The target was UDP-4-amino-4,6-dideoxy-N-acetyl-alpha-D-glucosamine N-acetyltransferase from Burkholderiales.

Target sequence: MNSRLYILGTGGYAKEVAQLAHAVMQATGPWKEIAFLGEGEADARTAMPFGQVVGTDELLLDARHDLDVVIGIGSPRIRQALATRLSSLTHLRFPNLFHPRMTVSPEYLKCGVGNLFHAGSAVECDVVLGDFNVFNLNTTIGHDSVIGSCNVFNPGCNVSGNVRVGDGCLAGTGCQVLEKLSVASRTTLGAGSVLVRSVDAEDGVYVGVPARRRR

Starting nanobody, numbered sequentially along the chain: QVQLVESGGGLVQAGGSLKVSCAASGRAFGYYDLAWFRQAPGKEREFVSGINFGRSTEYADSVKGRFTISRDNTKNTVSLQMDSLKPEDTAVYYCAAAFNSGYAYIRESWVDYWGQGTQVTVSS

Predicted complex (target, then binder):
């Protein structure tokens, strides 16, 4: 039984992940402490909420012990790179963290590993998720939606039913995705935008109401 | 905390069927991946079957096609229906819970909570 949960990262989002992890530990366990992994000398001087910095990501390479780790970095691109590098390490476990105040019916959710569901988020029935997604505060995912991996949904995003989202997307605070739409991988949806048409091309940035590709 | 209590073990003739069940206490049950392990006398404990948070299942090769795992999050139970039982299935069967990470196969080192075990004996 692992007594420690590792958070990879020491920035602002890592603090939010620590708050999520603390709430999970209080409600369900199993961990007794939170430990942060930083990027060297600057991180060694930083106090962290709910835990402390104990080293760098090099600690994750030690295969002598199974380790529980979550990604505390909010950039989809960086999450994708980390997921790729870490997933080959068979001694790592990537727990899914469900805040006690989020809404889900577990029997009607299929998901991979390392997903983070912050307070007030809600996932409706028959949703399928990949790995390492972030569903930040008050995000909703409608029924039958299929979401890939390493996507970051910022606070207050609403994704309707039967939506398909690729990998590595960033949904800005308060954005809306209407039903039956597809969103290609590595798409950025601007804060407050309303997507009313599918995004077929990868790597685009869409803003406004209705959302349009930014030039 | 999660507490796990097995039931339904007993003596059965080869070729017969038996269902073991595991009741869990605590609100956290739906957030754990669940498994059955077994330990025969003089042998190491081995994985039998698992069912994750999203109801994906995994079975040890020795039990595929004969055993069926299921979970009921409303009743906080996980069950193992064992059909076509053989004498080599004789073991103490342990319910196990690991904090969910999406895997249906659960390594023994990932198990956070164990039940006390229930004996299954298959006579020839």
């Amino acid at each position: 039984m692992n007594s420690r949960l590792y958070i990879l990262g020491t920035g602002g989002y890592a603090k939010e992940v620590a708050q999520l992890a603390h709430a999970v530990m209080q409600a369900t366990g199993p961990w007794k402490e939170i430990a942060f992994l930083g990027e060297g000398e600057a991180d060694a001087r930083t106090a962290m909420p709910f835990g402390q910095v104990v080293g760098t990501d090099e600690l994750l390479l030690d295969a002598r012990h199974d380790l529980d780790v979550v990604i505390g970095i909010g950039s989809p691109r960086i999450r994708q790179a980390l997921a790729t590098r870490l997933s080959s390490l068979t001694h790592l476990r990537f727990p899914n963290l469900f805040h006690p105040r989020m809404t889900v019916s577990p029997e009607y959710l299929k998901c991979g590993v390392g997903n983070l569901f912050h307070a007030g988020s809600a996932v409706e029935c028959d949703v399928v998720l990949g790995d390492f997604n972030v569903f930040n505060l008050n995000t909703t995912i409608g029924h039958d939606s299929v979401i890939g991996s390493c996507n970051v949904f910022n606070p207050g995003c609403n994704v309707s039913g039967n939506v398909r989202v690729g990998d590595g997307c960033l949904a800005g605070t308060g954005c809306q995705v209407l039903e039956k739409l597809s969103v290609a991988s590595r798409t950025t949806l601007g804060a407050g935008s309303v997507l009313v048409r599918s995004v077929d091309a990868e790597d685009g940035v869409y803003v406004g109401v209705p959302a349009r590709r930014r030039r | 905390q999660v507490q796990l209590v097995e039931s339904g073990g007993g003596l059965v003739q080869a070729g017969g069927s038996l269902k073991v069940s595991c009741a869990a206490s605590g609100r956290a049950f739906g957030y754990y991946d669940l498994a059955w392990f077994r330990q025969a006398p003089g042998k190491e404990r081995e994985f039998v079957s698992g069912i994750n948070f999203g109801r994906s299942t995994e079975y040890a090769d020795s039990v595929k096609g004969r055993f069926t795992i299921s979970r009921d999050n409303t009743k906080n139970t996980v069950s193992l229906q064992m059909d076509s039982l053989k004498p080599e299935d004789t073991a103490v069967y342990y319910c196990a819970a690991a904090f969910n990470s999406g895997y249906a196969y659960i390594r023994e080192s990932w198990v956070d909570y164990w039940g006390q075990g229930t004996q299954v004996t298959v006579s020839s």

All structures and outcomes here are computed predictions, not laboratory measurements.

## Variant 1: Y31F/G102W

Grafting Y31F/G102W onto the starting nanobody improved its predicted grip on the target. In CDR3, G102 had only grazed the surface, whereas W102 lay against target F98, L109 and C111 and hydrogen-bonded to the C111 backbone. In CDR1, F31 kept the tyrosine's contact with target F98 and added target T28. Covering a hydrophobic patch with the large indole ring plausibly helped, although neither substitution was tested alone. This variant became the parent, the design on which further substitutions were made.

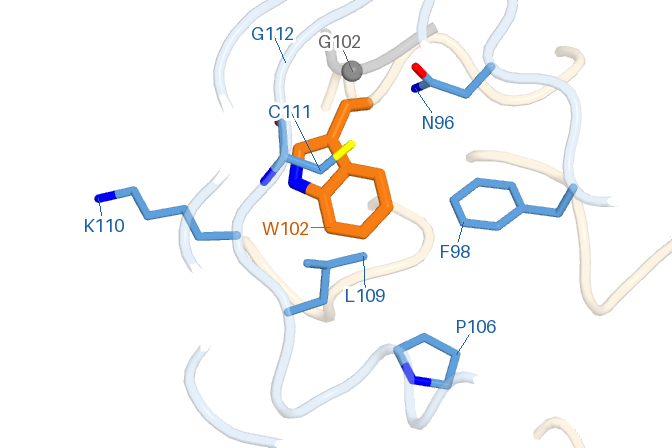
G102W beside target F98, L109 and C111, with the old side chain in gray, the new one in orange and target residues in blue. In every panel, a dashed line is a polar contact in that particular model; the text follows the consensus of the predictions, so the two can differ.

## Variant 2: S101L/S109G

Incorporating S101L/S109G sharply reduced predicted affinity. Both CDR3 serines had formed hydrogen bonds, S101 to the backbone of target F94 and S109 to target D66. The variant could not be placed reliably on the target, so the lost hydroxyls and crowding by leucine were only possible causes. The parent was kept.

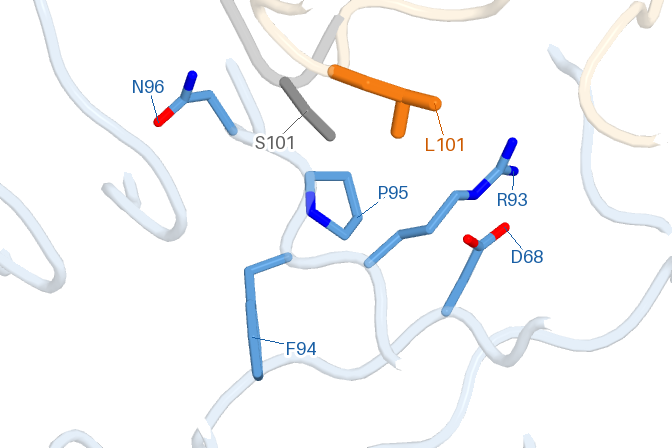
S101L near target R93, F94, P95 and N96.

## Variant 3: R27K/Y32L/Y113S

The R27K/Y32L/Y113S form was predicted to grip far less tightly than the parent and was dropped. Binder Y32 had hydrogen-bonded to the backbone of target T28, binder Y113 had rested on target M1 and P30, and binder R27 had been marginal. No dependable binding geometry emerged, but removing both aromatic rings may have left this target loop poorly held.

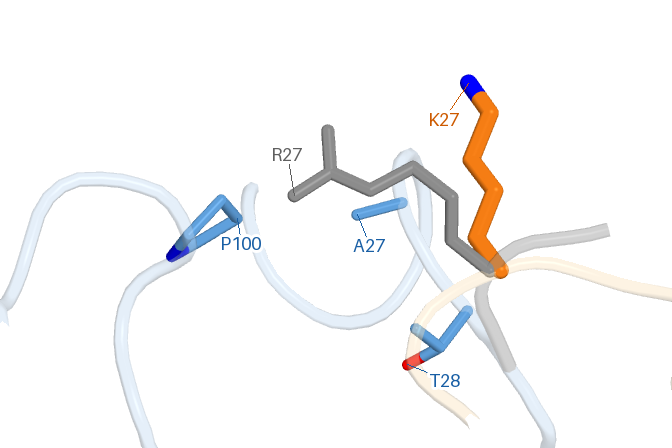
R27K near target A27, T28 and P100.

## Variant 4: R55T/S101G

With R55T/S101G, the binder's modelled hold loosened greatly, and the parent stood. In CDR2, T55 did not maintain the arginine's contact with target E107. Binder G101 lost the hydrogen bond to target F94, and nearby F99 lost its packing against target P95 and L97. Glycine may have made this stretch of CDR3 too flexible, though its effect could not be separated from that of R55T.

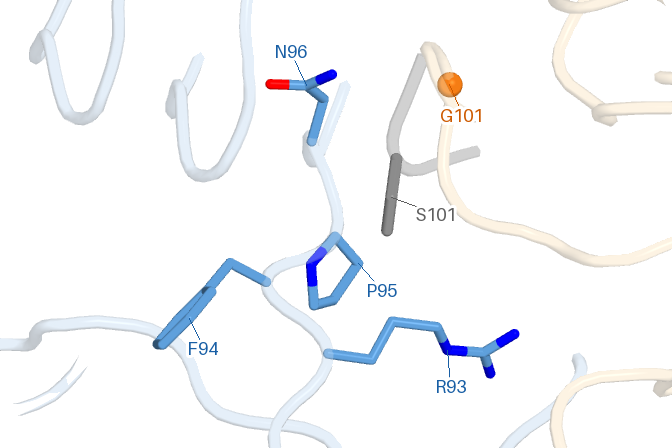
S101G alongside target residues R93 to N96.

## Variant 5: F31Y/Y32F/W102G

Predicted affinity after F31Y/Y32F/W102G was greatly reduced, so the parent remained. Binder Y31 still met target F98 and also reached V104 and P106, but F32, lacking a hydroxyl, no longer held target T28. Binder G102 gave up the tryptophan's packing on target F98, L109 and C111. Uncovering that patch and releasing the T28 loop probably both contributed.

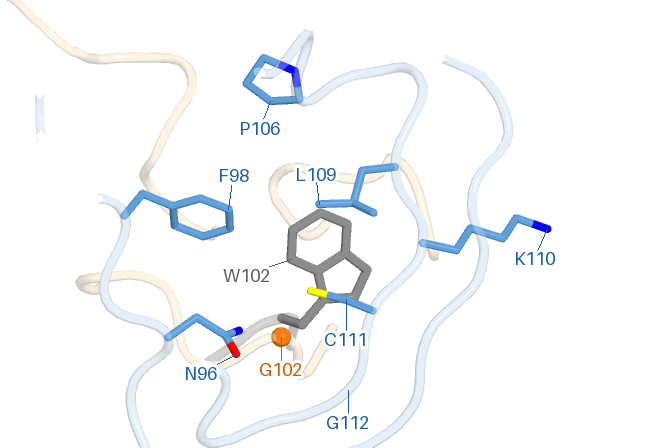
W102G beside target F98, P106, L109 and C111.

## Variant 6: R55L/S101P/Y113E

Grafting R55L/S101P/Y113E onto the parent greatly loosened its predicted grip, and the variant was discarded. The replaced residues had contacted target E107, the F94 backbone, and M1 and P30, respectively. The new complex was too uncertain to interpret. Proline could have distorted CDR3, and glutamate seemed a poor substitute for a ring lying on nonpolar residues.

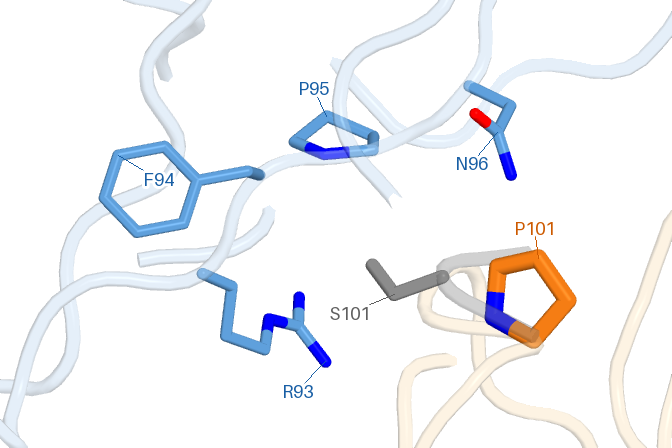
S101P next to target R93, F94, P95 and N96.

## Variant 7: R55F/F99L/N100Y

Incorporating R55F/F99L/N100Y cut predicted affinity substantially, leaving the parent in place. Binder F99 had nestled among target V24, P30, W31, P95 and L97, while L99 reached only target T28. Binder Y100 kept the backbone pairing with target N96 and gained target V24, T28 and F98, and binder F55 still met target E107. The added contacts apparently could not make up for vacating the hydrophobic pocket.

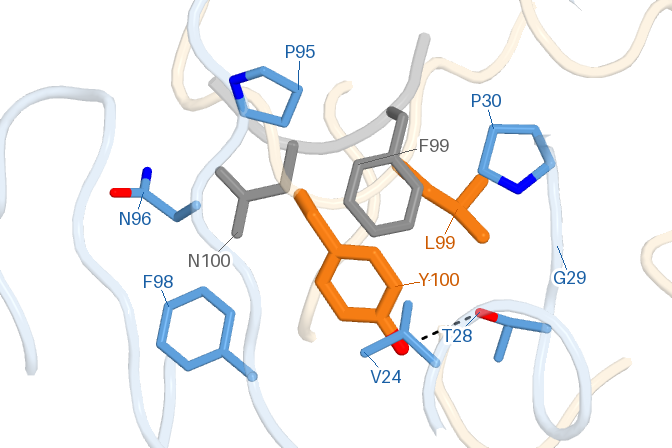
F99L/N100Y among target V24, T28, P30, N96 and F98.

## Variant 8: F99Y/N100T/D112S

The F99Y/N100T/D112S form was predicted to grip more tightly and became the parent. Binder Y99 retained the phenylalanine's pocket contacts, while its hydroxyl hydrogen-bonded to the backbone of target N96 and F98. Binder T100 lost a side-chain hydrogen bond to target N96 but kept the backbone pairing and leaned on target F98.

Binder S112 stayed against target P30, giving up a salt bridge to target R93 but also removing a negative charge near target D68. Satisfied backbone groups in the pocket and reduced repulsion were both plausible benefits, though no substitution could be credited alone.

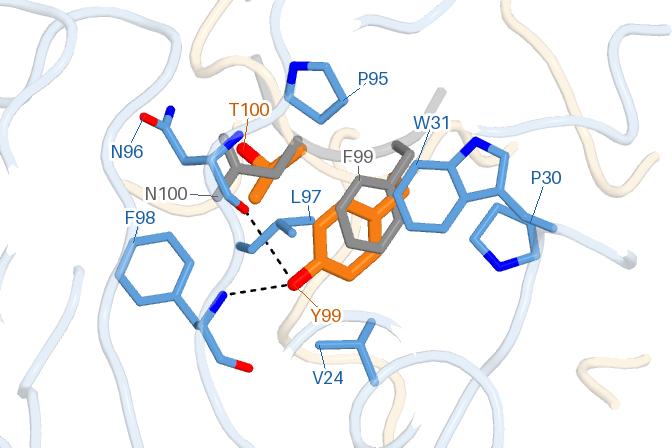
F99Y/N100T among target V24, W31, N96, L97 and F98.

## Variant 9: G54Q/Y99R/S112A

With G54Q/Y99R/S112A, the predicted hold loosened drastically, and the parent was retained. Binder G54 had skimmed target P106 and E107, and binder S112 had touched target P30. There was no trustworthy new arrangement to inspect, but putting a charged arginine where Y99 had filled a largely nonpolar pocket was a likely liability.

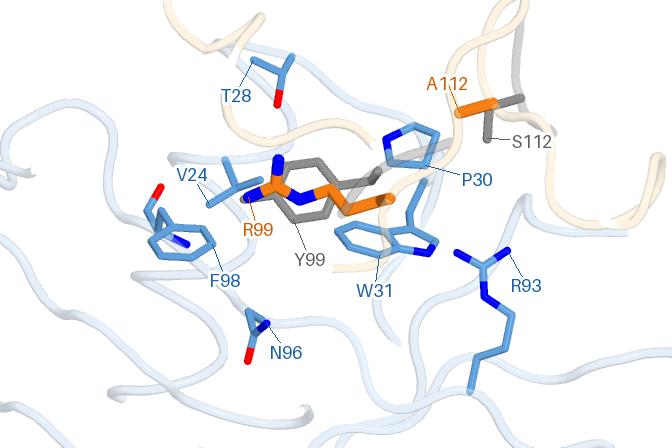
Y99R/S112A near target V24, P30, W31 and R93.

## Variant 10: R27G/Y99L/Y113H

Computed affinity after R27G/Y99L/Y113H fell far below that of the parent, which was kept. In that parent, R27 hydrogen-bonded to the backbone of target M25 and Q26, and Y113 lay on target P30. The variant's placement was unresolved. Glycine could not reproduce the arginine's bonds, nor leucine the ring and hydroxyl of Y99, and either loss may have mattered.

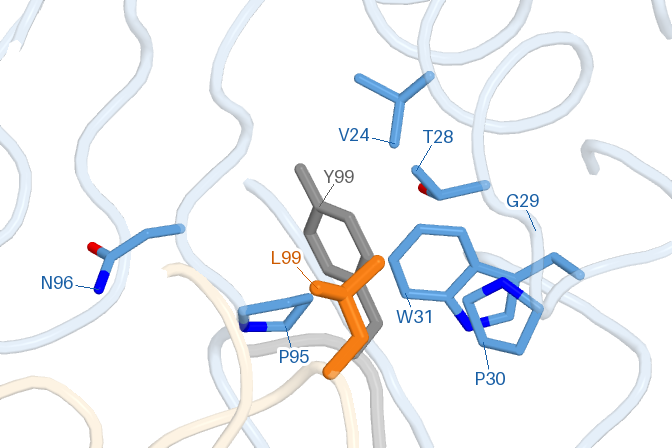
Y99L among target V24, P30, W31 and P95.

## Variant 11: F53S/Y103R

Grafting F53S/Y103R onto the parent improved its predicted grip, and both substitutions were carried forward. Binder F53 in CDR2 had rested on target P106, and Y103 in CDR3 on target V113, yet their replacements only brushed those residues. Binder F31 gained target V104 and P106, while binder R27 lost contact with target Q26 and A27. The smaller serine may have made room for F31, but the contacts did not clearly explain the gain.

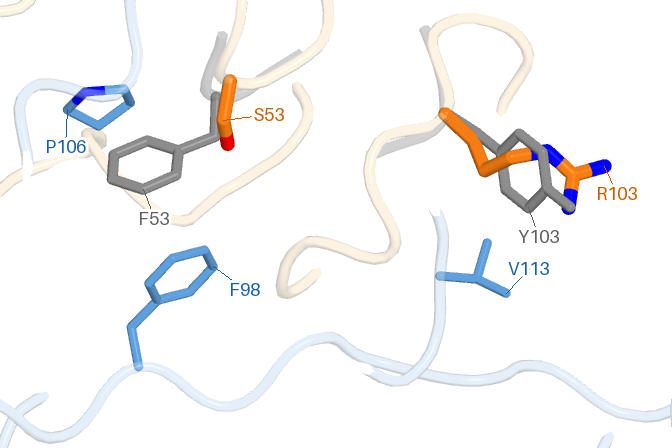
F53S/Y103R with target F98, P106 and V113.

## Variant 12: R107V/S112T

Incorporating R107V/S112T greatly reduced expected affinity, so the parent stayed. Binder R107 in CDR3 had formed a salt bridge with target D66 and a hydrogen bond to the backbone of target T90. Valine offered neither the charge nor the reach, and threonine added bulk beside target P30. Without a reliable modelled complex, both explanations remained tentative.

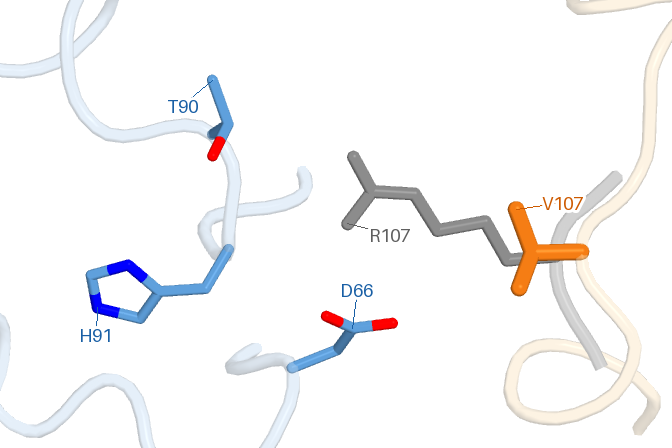
R107V near target D66, T90 and H91.

## Variant 13: A98T/Y99L/R107F

The A98T/Y99L/R107F form was predicted to grip much less tightly and was set aside. Binder A98 had made only glancing contact with target R93, whereas Y99 had filled the pocket and R107 had paired with target D66. No convincing binding mode was found, plausibly because both of those anchors were removed together.

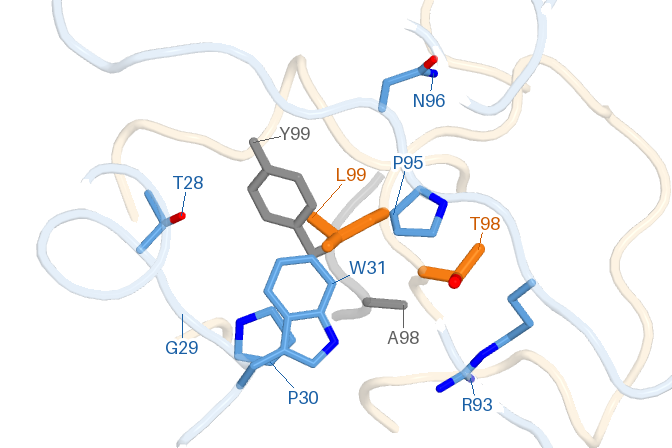
A98T/Y99L near target P30, W31, R93 and P95.

## Variant 14: S101H/Y113G

With S101H/Y113G, the modelled hold became far looser, and the parent was unchanged. Binder S101 had sat lightly against target residues R93 to N96, while binder Y113 had covered target P30 and hydrogen-bonded to the T28 backbone. The new contacts were uncertain, but histidine may have been too large for its site, and glycine left nothing to replace the tyrosine ring.

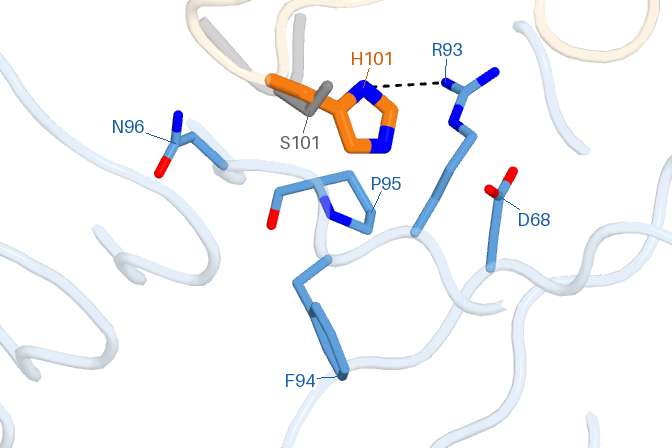
S101H near target D68, R93, F94 and N96.

## Variant 15: G54Y/S101D

Predicted affinity after G54Y/S101D dropped steeply, and neither substitution was kept. Both replaced residues had been in only slight contact. Binder Y54 now packed against target L109 and K110, and binder D101 against target R93 and V113, so the contacts alone did not explain the loss. Partly burying a carboxylate without a salt bridge may have cost more than the packing returned.

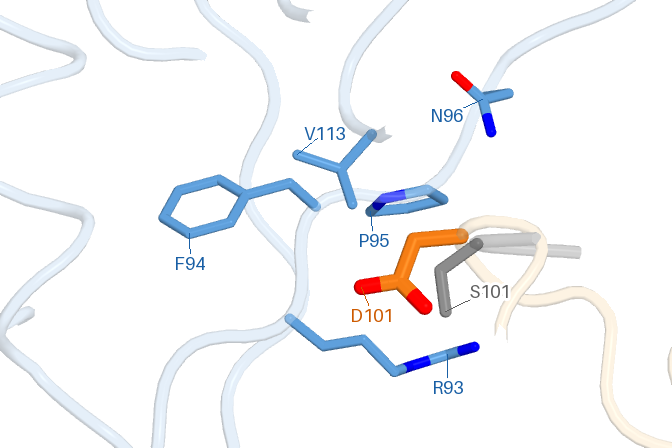
S101D beside target R93, F94, N96 and V113.

## Variant 16: F31Y/Y32F/W102G

Grafting F31Y/Y32F/W102G onto the current parent loosened its predicted grip, and the variant was dropped. Binder Y31 made the same contacts as F31. Binder F32 still touched target T28 but lost the hydrogen bonds to the T28 and G29 backbone, and binder G102 gave up packing on target F98, P106, L109 and C111. As in variant 5, where the penalty was larger, positions 32 and 102 seemed the likelier causes.

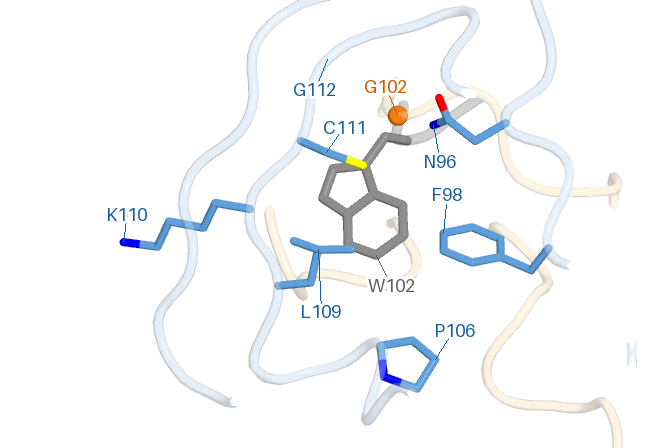
W102G with target N96, F98, P106, L109 and C111.

## Variant 17: G54W/Y99V

Incorporating G54W/Y99V severely reduced computed affinity, and the parent was retained. The variant's position on the target was poorly defined. Valine was probably too short to fill the Y99 pocket and had no hydroxyl for the backbone of target F98. Tryptophan may also have crowded target P106, E107 and L109, which G54 had merely skirted.

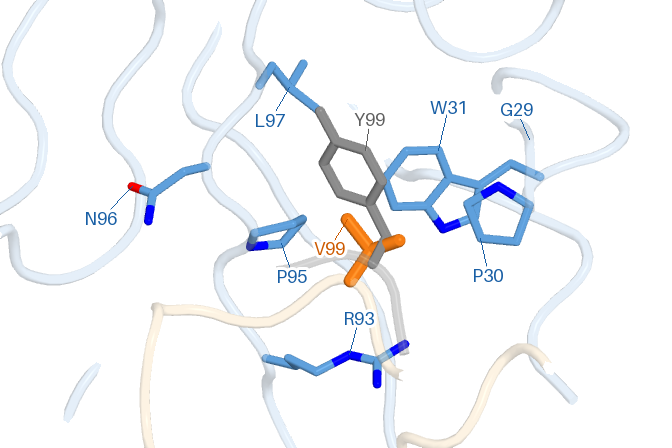
Y99V among target P30, W31, P95 and L97.

## Variant 18: R107S/W110Y

The R107S/W110Y form was predicted to grip far less tightly and was not adopted. Binder S107 made no consistent contact, forfeiting the arginine's links to target D66 and T90. Binder Y110 still lay against target D66 and R93 and gained a hydrogen bond from its backbone to R93, but lost the tryptophan's bond to D66. Weaker polar pairing with that aspartate was the likely cause.

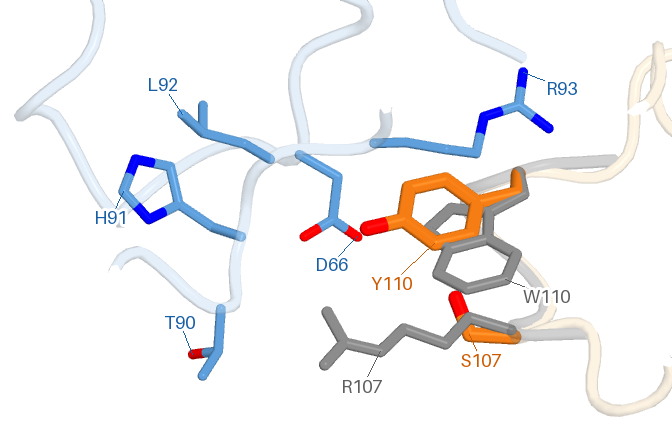
R107S/W110Y near target D66, T90, H91 and R93.

## The resulting design

The best design was variant 11, carrying Y31F/F53S/F99Y/N100T/G102W/Y103R/D112S. It was predicted to bind far better than the starting nanobody, with a confidently modelled interface.

Final sequence: QVQLVESGGGLVQAGGSLKVSCAASGRAFGFYDLAWFRQAPGKEREFVSGINSGRSTEYADSVKGRFTISRDNTKNTVSLQMDSLKPEDTAVYYCAAAYTSWRAYIRESWVSYWGQGTQVTVSS

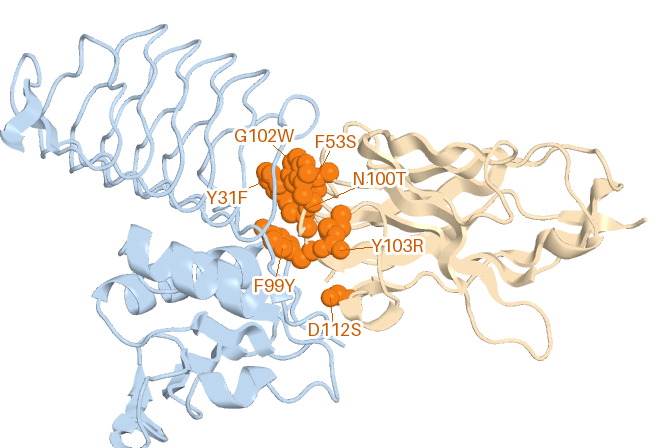
The whole final complex, with the target in pale blue, the binder in pale orange and side chains that differ from the start as orange spheres.

## What the predictions favored

Because substitutions always came in groups, preferences at single positions remained inferences. CDR3 carried most of the interface. The predictions favored tyrosine at binder position 99, with its ring among target V24, P30, W31 and L97 and its hydroxyl on the F98 backbone. They also favored threonine at 100, pairing backbones with target N96, and a large aromatic at 102 to cover target F98, P106, L109 and C111. Target D66 was best served by a long, positive side chain at binder 107, supported by hydrogen bonds from binder S109 and W110.

Around that core, binder Y32 and Y113 held the target's T28 to P30 loop with rings and hydroxyls, helped by a small, neutral serine at 112. An aromatic at binder 31 covered target F98, V104 and P106, and binder R55 rested on target E107. Positions 53 and 103 did not need their rings.

The predictions disfavored every variant that put an aliphatic or charged residue at 99, replaced binder Y32, R55, W102, R107 or Y113, or enlarged binder G54. They also disfavored every variant that replaced binder S101, suggesting that this position needed a small polar side chain despite its light contact with the target.